A binder that settles on a protein surface has two chemical tasks: to cover nonpolar side chains without crowding them, and to find partners for the polar groups it takes out of water. Here that problem was posed by a largely helical site on a bacterial anti-sigma factor antagonist, and the binder was a nanobody. All structures and binding verdicts below came from computation, and none from experiment.

Target sequence: MEITRRKEKDVSIVAVSGRIDAITAPDFEKSLDELIAAGDRVILIDLTALGYISSAGLRSILSSAKKLKALSGEILFTGLQGPVEEVFQISGFKSIFKIFPTEAEALGSM

Starting nanobody: QVQLVESGGGMVQPGGSLRLSCAASGFNLGGNLNSWVRRAPGKGPEWVSTILVGDGIENYADSVKGRFTISRDNAKNTLYLQMNSLKPEDTALYYCAAYDASSQTLHWGQGTQVTVSS

In silico complex, binder last:
């Protein structure tokens, strides 16, 4: 799993590649925690290069979303595709979260 | 060979209760996410509930929240849906689904019918 982070205006963009599983999910959550601790409140997760997410990965997303909501922040997603999209659909995440086809559309919605 | 078999459906009056079961073979439910999805007559699939691995984190569609409870018995490799305060709009074919992380495959059962009417 690799994570890259950048900021566009008031939005922190987190691109994740490879796999979020039981081994890597803590590192993924820690990366989001660092952004939240630094004062970031709107986080866009780019899933374009993510090939796999486990239940541990889904739990990390829910935990981070709860932390952001408590601070009047938000977590959003872009680049949902392939096997990860099936997991989001069956887990109910498509009903819970704002998901955009592209980064440009996500940023344009804000 | 992976198999999911639902049971416990039937006819019940409004306000009644049913408990659905989904017995899995060929893989372990407890290592994966498990869901209930329903299809009402003439409608597409509607997500009902999901249970995640480990912490018992459970999500529900708004239409069933407070009335339905998802659970799992790992020793029996069985997923459950307790349905209380049933309404006619809950009438549907109920499927269990399980994501098998080892094969990255979403498995479906054949469904069990729930009919809520007087």
């Amino acid at each position: 799993m690799e994570i890259t982070r950048r900021k566009e205006k008031d939005v922190s963009i987190v691109a994740v590649s490879g796999r979020i599983d039981a081994i890597t999910a803590p590192d993924f959550e820690k990366s989001l925690d660092e952004l939240i601790a630094a004062g970031d409140r709107v986080i866009l997760i780019d899933l374009t290069a993510l090939g796999y997410i486990s239940s541990a990965g889904l739990r990390s997303i829910l935990s981070s979303a709860k932390k952001l909501k408590a601070l009047s922040g938000e977590i959003l997603f872009t680049g949902l595709q392939g096997p990860v999209e099936e997991v989001f659909q069956i887990s109910g995440f498509k009903s819970i979260f704002k998901i955009f086809p592209t980064e440009a559309e996500a940023l344009g919605s804000m | 060979q992976v198999q999911l078999v639902e049971s416990g459906g039937g006819m019940v009056q409004p306000g009644g209760s049913l408990r659905l079961s989904c017995a899995a073979s060929g893989f372990n439910l407890g290592g994966n996410l498990n869901s209930w999805v329903r299809r009402a007559p003439g409608k597409g699939p509607e997500w009902v509930s999901t249970i995640l691995v480990g912490d018992g984190i459970e999500n529900y569609a708004d239409s069933v929240k407070g009335r339905f409870t998802i659970s799992r018995d790992n020793a029996k490799n069985t997923l459950y849906l307790q349905m209380n305060s049933l309404k006619p709009e809950d009438t549907a074919l109920y499927y269990c689904a399980a994501y098998d992380a080892s094969s990255q495959t979403l498995h479906w059962g054949q469904g069990t019918q729930v009919t809520v009417s007087s």

Residues are numbered sequentially along each chain, not by an antibody scheme. Each step made one or two swaps in the parent, the best design up to that point.

## Step 1: Val53

V53Q, in CDR2, left predicted affinity about the same. Valine had rested against target Ser55, whereas glutamine hydrogen-bonded to it, and both used their backbone to bond with target Arg59. The new polar contact may only have repaid the cost of taking an amide out of water. The starting design remained the parent.

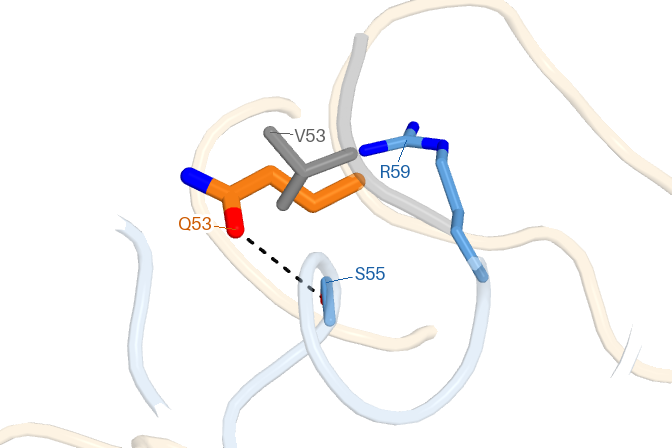
V53Q beside target Ser55 and Arg59, with the old side chain in gray, the new one in orange and target residues in blue. The close-ups each come from a single predicted structure, whose polar contacts are dashed; a bond that most other predictions lack is treated as absent in the text.

## Step 2: Ile57

With I57D, the nanobody was about as likely to bind as before, by the model, and the swap was dropped. In CDR2, isoleucine had lain against target Arg59, and aspartate formed a salt bridge with it instead. Water competes strongly for charged groups, which could explain why an ion pair did no better than simple packing.

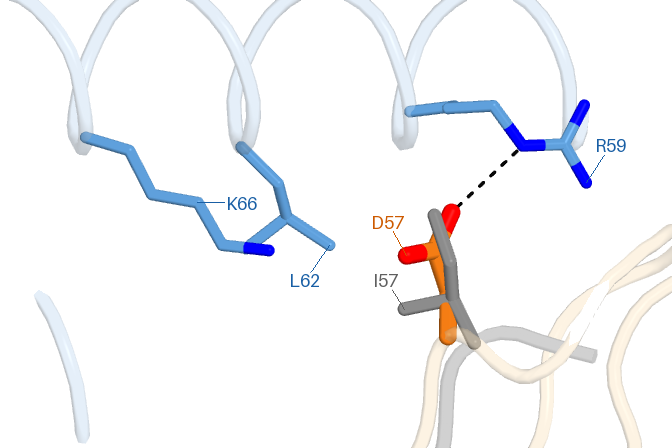
I57D with target Arg59, Leu62 and Lys66.

## Step 3: Ser35 and Asp55

S35F+D55M was expected to reduce affinity and was discarded. Ser35 of CDR1 had touched target Ile90 and hydrogen-bonded to its backbone, while Asp55 of CDR2 had met target Arg59. The variant could not be placed reliably. Replacing a small hydroxyl side chain with a ring was a plausible cause, but neither swap was tested alone.

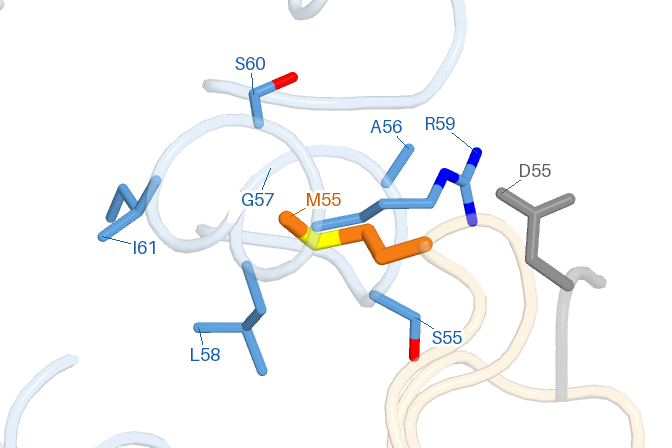
D55M laid onto the parent's pose, along target residues Ser55 to Ile61.

## Step 4: Tyr99

The CDR3 swap Y99R made no real difference to expected affinity. Arginine preserved tyrosine's contacts with target Tyr52 and Val87 and added a hydrogen bond to the backbone of target Ile53. Its long hydrocarbon stem apparently could stand in for the ring, but the extra bond brought no evident benefit, and the parent stood.

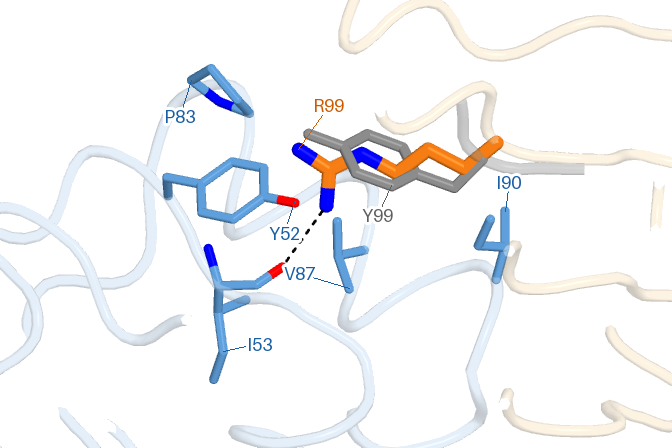
Y99R among target Tyr52, Ile53 and Val87.

## Step 5: Ser35

S35Y made the design less likely to bind, by the model, so serine stayed. No dependable arrangement of the complex emerged. Serine holds its hydroxyl close to the main chain, where it had reached the backbone of target Ile90. Tyrosine carries the same group beyond a rigid ring, for which there was probably too little room.

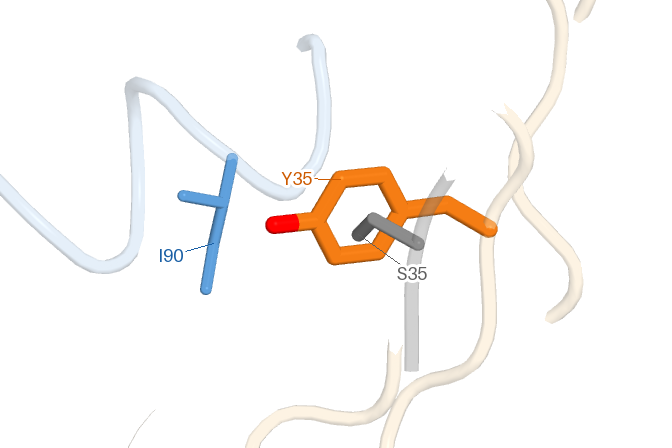
S35Y next to target Ile90.

## Step 6: Thr50 and Val53

T50E+V53Q lowered predicted affinity and was not kept. Thr50 of CDR2 had bonded to the backbone of target Ile90 and touched target Ser91, but the variant's placement was uncertain. Since V53Q alone had been neutral, suspicion fell on glutamate, which is longer than threonine and, when charged, cannot donate a hydrogen bond.

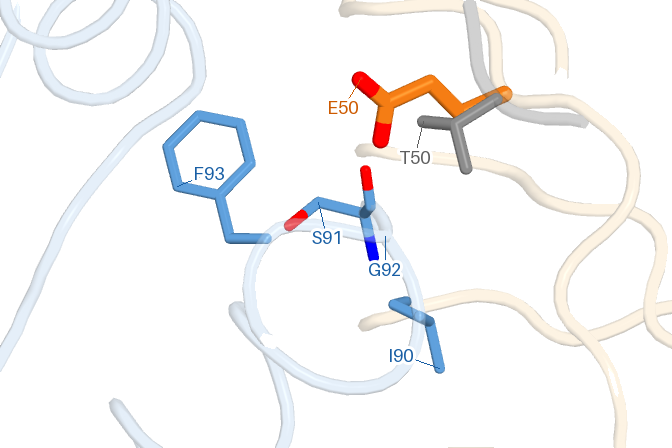
T50E near target Ile90, Ser91, Gly92 and Phe93.

## Step 7: Thr50

By the model, T50Y left the nanobody less likely to bind, and threonine was retained. Again the complex had no trustworthy geometry. Tyrosine is uncharged, so the simplest reading of both swaps at this position was that a larger side chain could not reproduce threonine's close approach to the target backbone.

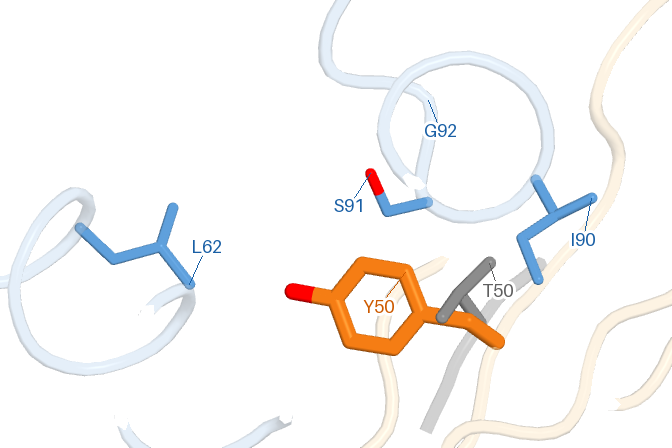
T50Y with target Leu62, Ile90, Ser91 and Gly92.

## Step 8: Ser35 and Gln104

S35Y+Q104I was expected to reduce affinity sharply and was set aside. Gln104 of CDR3 had leaned on target Tyr52, and the variant offered no reliable contacts for comparison. The loss exceeded that from S35Y alone, suggesting that isoleucine added a penalty in this combination, though its origin was unclear.

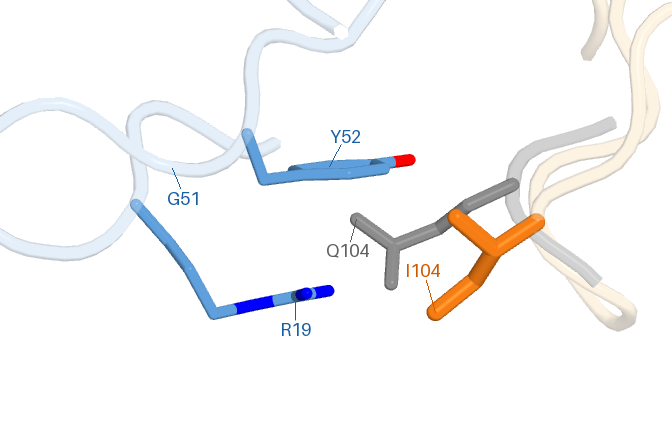
Q104I laid onto the parent's pose, near target Arg19, Gly51 and Tyr52.

## Step 9: Val53 and Gln104

After V53Q+Q104F, modelled affinity was essentially unchanged, and the parent stayed. Gln53 maintained the contacts with target Ser55 and Arg59, and Phe104 took over the contact with target Tyr52. Aromatic rings can pair favorably, but this pairing showed no advantage.

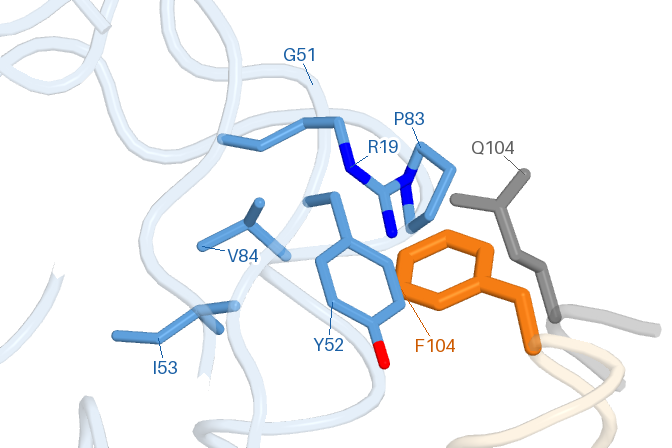
Q104F with target Arg19, Tyr52 and Pro83.

## Step 10: Ser35 and Val53

The S35Y+V53S variant was less likely to bind, by the model, and went no further. Its position on the target was unresolved. A cost from serine at position 53 could not be excluded, but every design with a ring at position 35 had fallen behind, consistent with crowding near target Ile90.

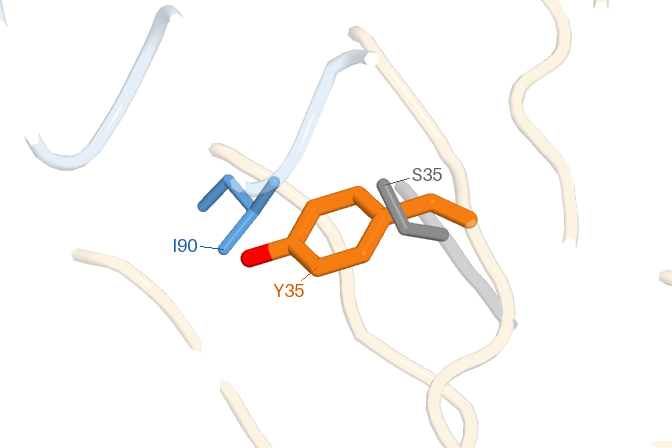
S35Y, from the paired swap, beside target Ile90.

## Step 11: Tyr99 and Gln104

Y99I+Q104F was expected neither to enhance nor to reduce affinity, and was not adopted. Ile99 gave up target Tyr52, kept Val87 and reached Ile90, while Phe104 spread across target Tyr52, Pro83 and Val87. The pair seemed to redistribute nonpolar contact without improving the overall fit.

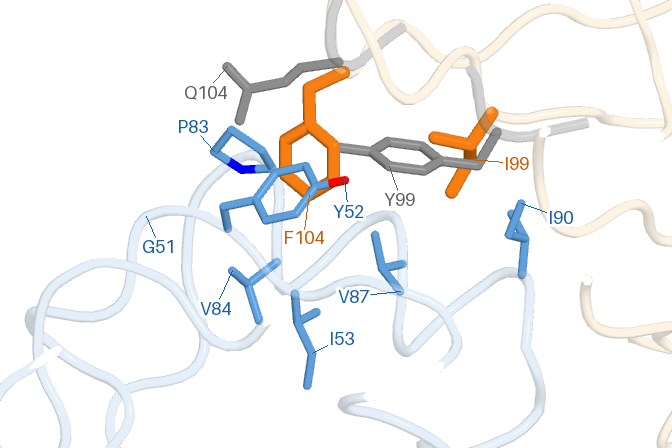
Y99I+Q104F against target Tyr52, Pro83, Val87 and Ile90.

## Step 12: Gln104 and Leu106

With Q104M+L106Y, predicted affinity fell, and the parent was kept. Leu106 of CDR3 had been one of several binder side chains around target Ile90. A broader, more polar tyrosine might have disturbed that cluster, but the variant gave no credible docking geometry, and the two effects could not be separated.

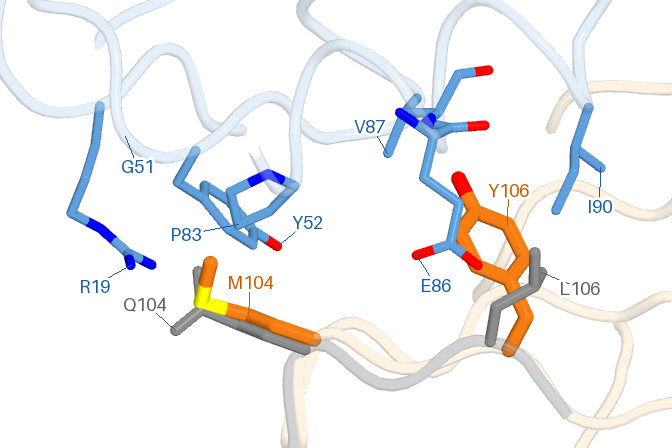
Q104M+L106Y near target Tyr52, Glu86, Val87 and Ile90.

## Step 13: Ala97

A97Y left the design about equally likely to bind, by the model, and was not carried forward. In CDR3, alanine had touched target Ile90. Tyrosine found no lasting partner on the target, and the binder's framework Trp108 also lost its contact with Ile90. The contacts did not explain why these losses were tolerated.

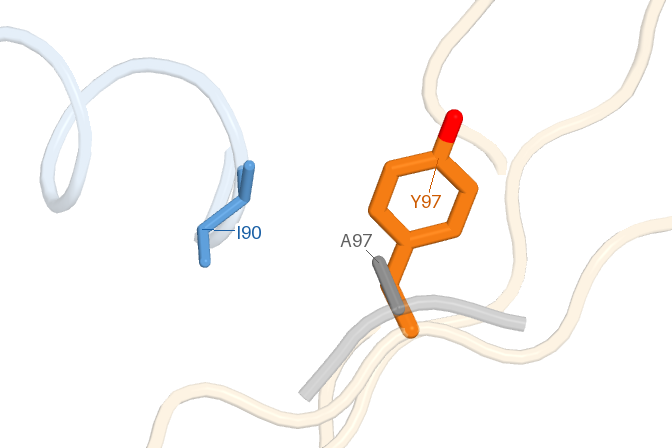
A97Y beside target Ile90.

## Step 14: Asn32 and Leu52

N32Q+L52W had little effect on expected affinity, so neither swap was kept. Asn32 of CDR1 had only grazed target Ser55, and glutamine made no persistent contact. In CDR2, tryptophan extended leucine's contact with target Leu58 to Arg59, Leu62 and Phe93. Wider coverage did not, in this pair, make a better design.

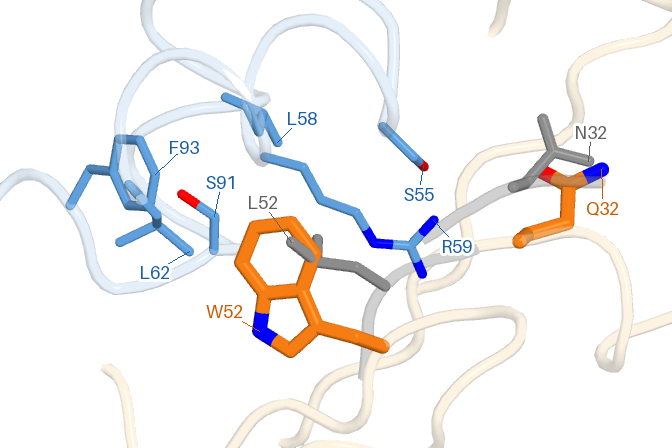
N32Q+L52W with target Ser55, Leu58, Arg59, Leu62 and Phe93.

## Step 15: Asp55

D55F was expected to enhance affinity, and this variant became the parent. Aspartate had lain against target Arg59 without forming a salt bridge. Phenylalanine kept that contact and also covered target Ser55 and Ala56. A flat ring probably suited these small helical residues and the arginine stem, with no charge to strip of water. Elsewhere, binder Trp47 gained packing with target Ile90, and binder Gln104 hydrogen-bonded to target Arg19.

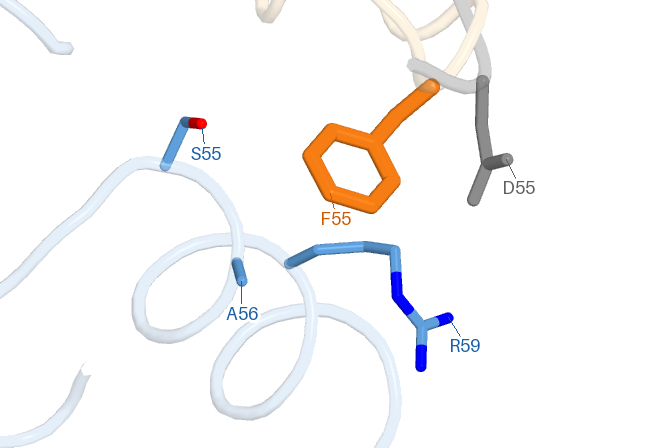
D55F against target Ser55, Ala56 and Arg59.

## Step 16: Ile57 and Gln104

Adding I57L+Q104D made the nanobody less likely to bind, by the model, and the pair was dropped. The binder shifted. Position 57 moved from target Arg59 to Leu62, while Asp104 lost glutamine's bond to target Arg19, bonded to Tyr52 and touched Ser54. Binder Trp47 and Thr50 lost their hydrogen bonds to the backbone of target Ile90, and binder Leu33 parted from that residue. New contacts, including a bond from Thr50 to the backbone of target Ser91, apparently did not compensate.

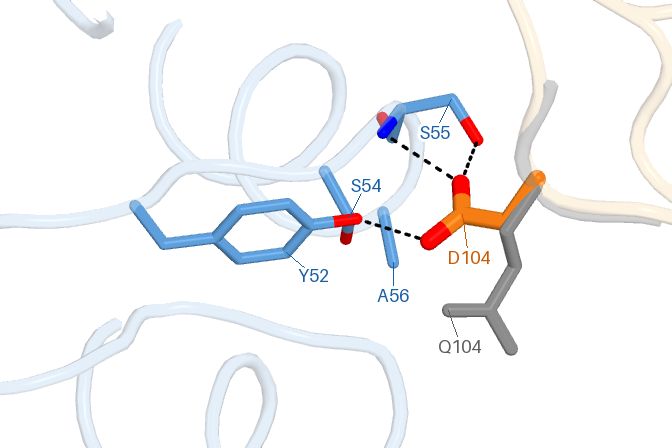
Q104D near target Tyr52, Ser54, Ser55 and Ala56, with the old binder laid onto the new pose.

## Step 17: Tyr99 and Gln104

Y99F+Q104D was expected to enhance affinity greatly, and both swaps joined D55F in a new parent. The binder moved on the target. Phe99, lacking tyrosine's hydroxyl, left target Tyr52 and Val87 for Leu58, Ile90 and Ser91. Asp104 left target Arg19 and Tyr52 and hydrogen-bonded to Ser54 and the backbones of Ala22, Ser55 and Ala56. Backbone NH groups at the start of a helix, where Ser55 and Ala56 lay, are natural partners for a carboxylate.

Binder Leu33 also let go of target Ile90 and gained Leu62 and Phe93. Since Q104D had accompanied a loss in the previous step and Y99F was never tried alone, the credit belonged to the pair, which perhaps allowed polar and nonpolar groups to be satisfied together.

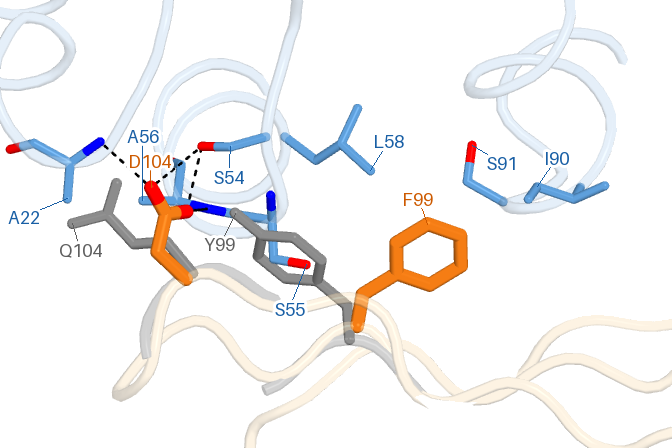
Y99F+Q104D with target Ala22, Ser54, Ser55, Ala56, Leu58 and Ile90, the old binder laid onto the new pose.

## Step 18: Leu33

L33V, in CDR1, left the design far less likely to bind, by the model, and leucine was retained. It had spanned target Leu58, Leu62 and Phe93, whereas valine touched only Ser91. Shorter by one carbon and branched nearer the backbone, valine presumably could not reach into this hydrophobic patch. New contacts from binder Leu52 to target Leu62 and binder Asn59 to target Ile96 did not make up the difference.

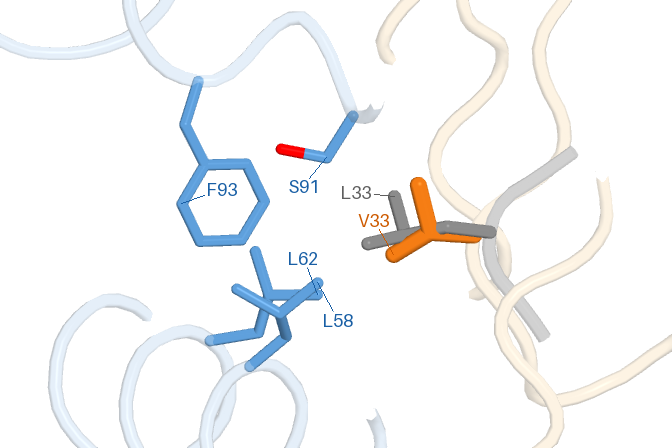
L33V among target Leu58, Leu62, Ser91 and Phe93.

## The resulting design

The best design overall carried D55F+Y99F+Q104D. By the model, it was far more likely to bind than the starting nanobody, and its interface was predicted with confidence.

Final nanobody: QVQLVESGGGMVQPGGSLRLSCAASGFNLGGNLNSWVRRAPGKGPEWVSTILVGFGIENYADSVKGRFTISRDNAKNTLYLQMNSLKPEDTALYYCAAFDASSDTLHWGQGTQVTVSS

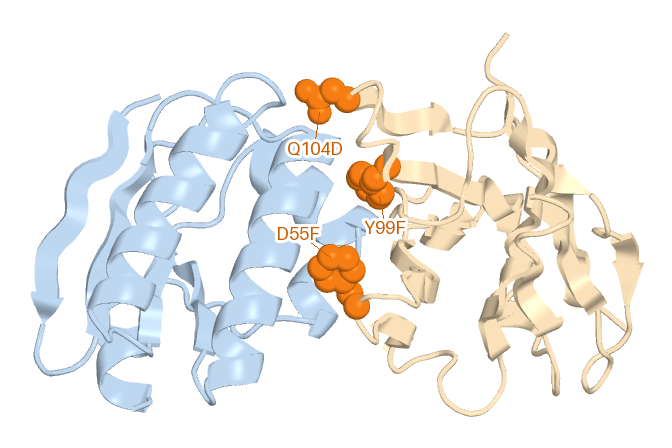
The whole final complex, with the target in pale blue, the binder in pale orange and side chains that differ from the start as orange spheres.

The predictions favored a nonpolar center of the right reach. Binder Leu33 covered target Leu58, Leu62 and Phe93, with Phe99 alongside, while framework Val37, Trp47 and Trp108 gathered around target Ile90. At binder position 55 they preferred phenylalanine to aspartate, and in the final pose that ring lay against target Leu62 and Lys66.

Around this center they favored short polar side chains that met the target's backbone: binder Ser35 at Ile90, Thr50 at Ser91 and, in company with Phe99, Asp104 at the helix start near Ser55. The changes to avoid were rings at binder position 35, long or bulky residues at 50, and shortening of Leu33. An added salt bridge or broader contact was not enough in itself. Predicted affinity was highest when hydrophobic side chains fitted the target's nonpolar patch and compact polar ones paired with its backbone.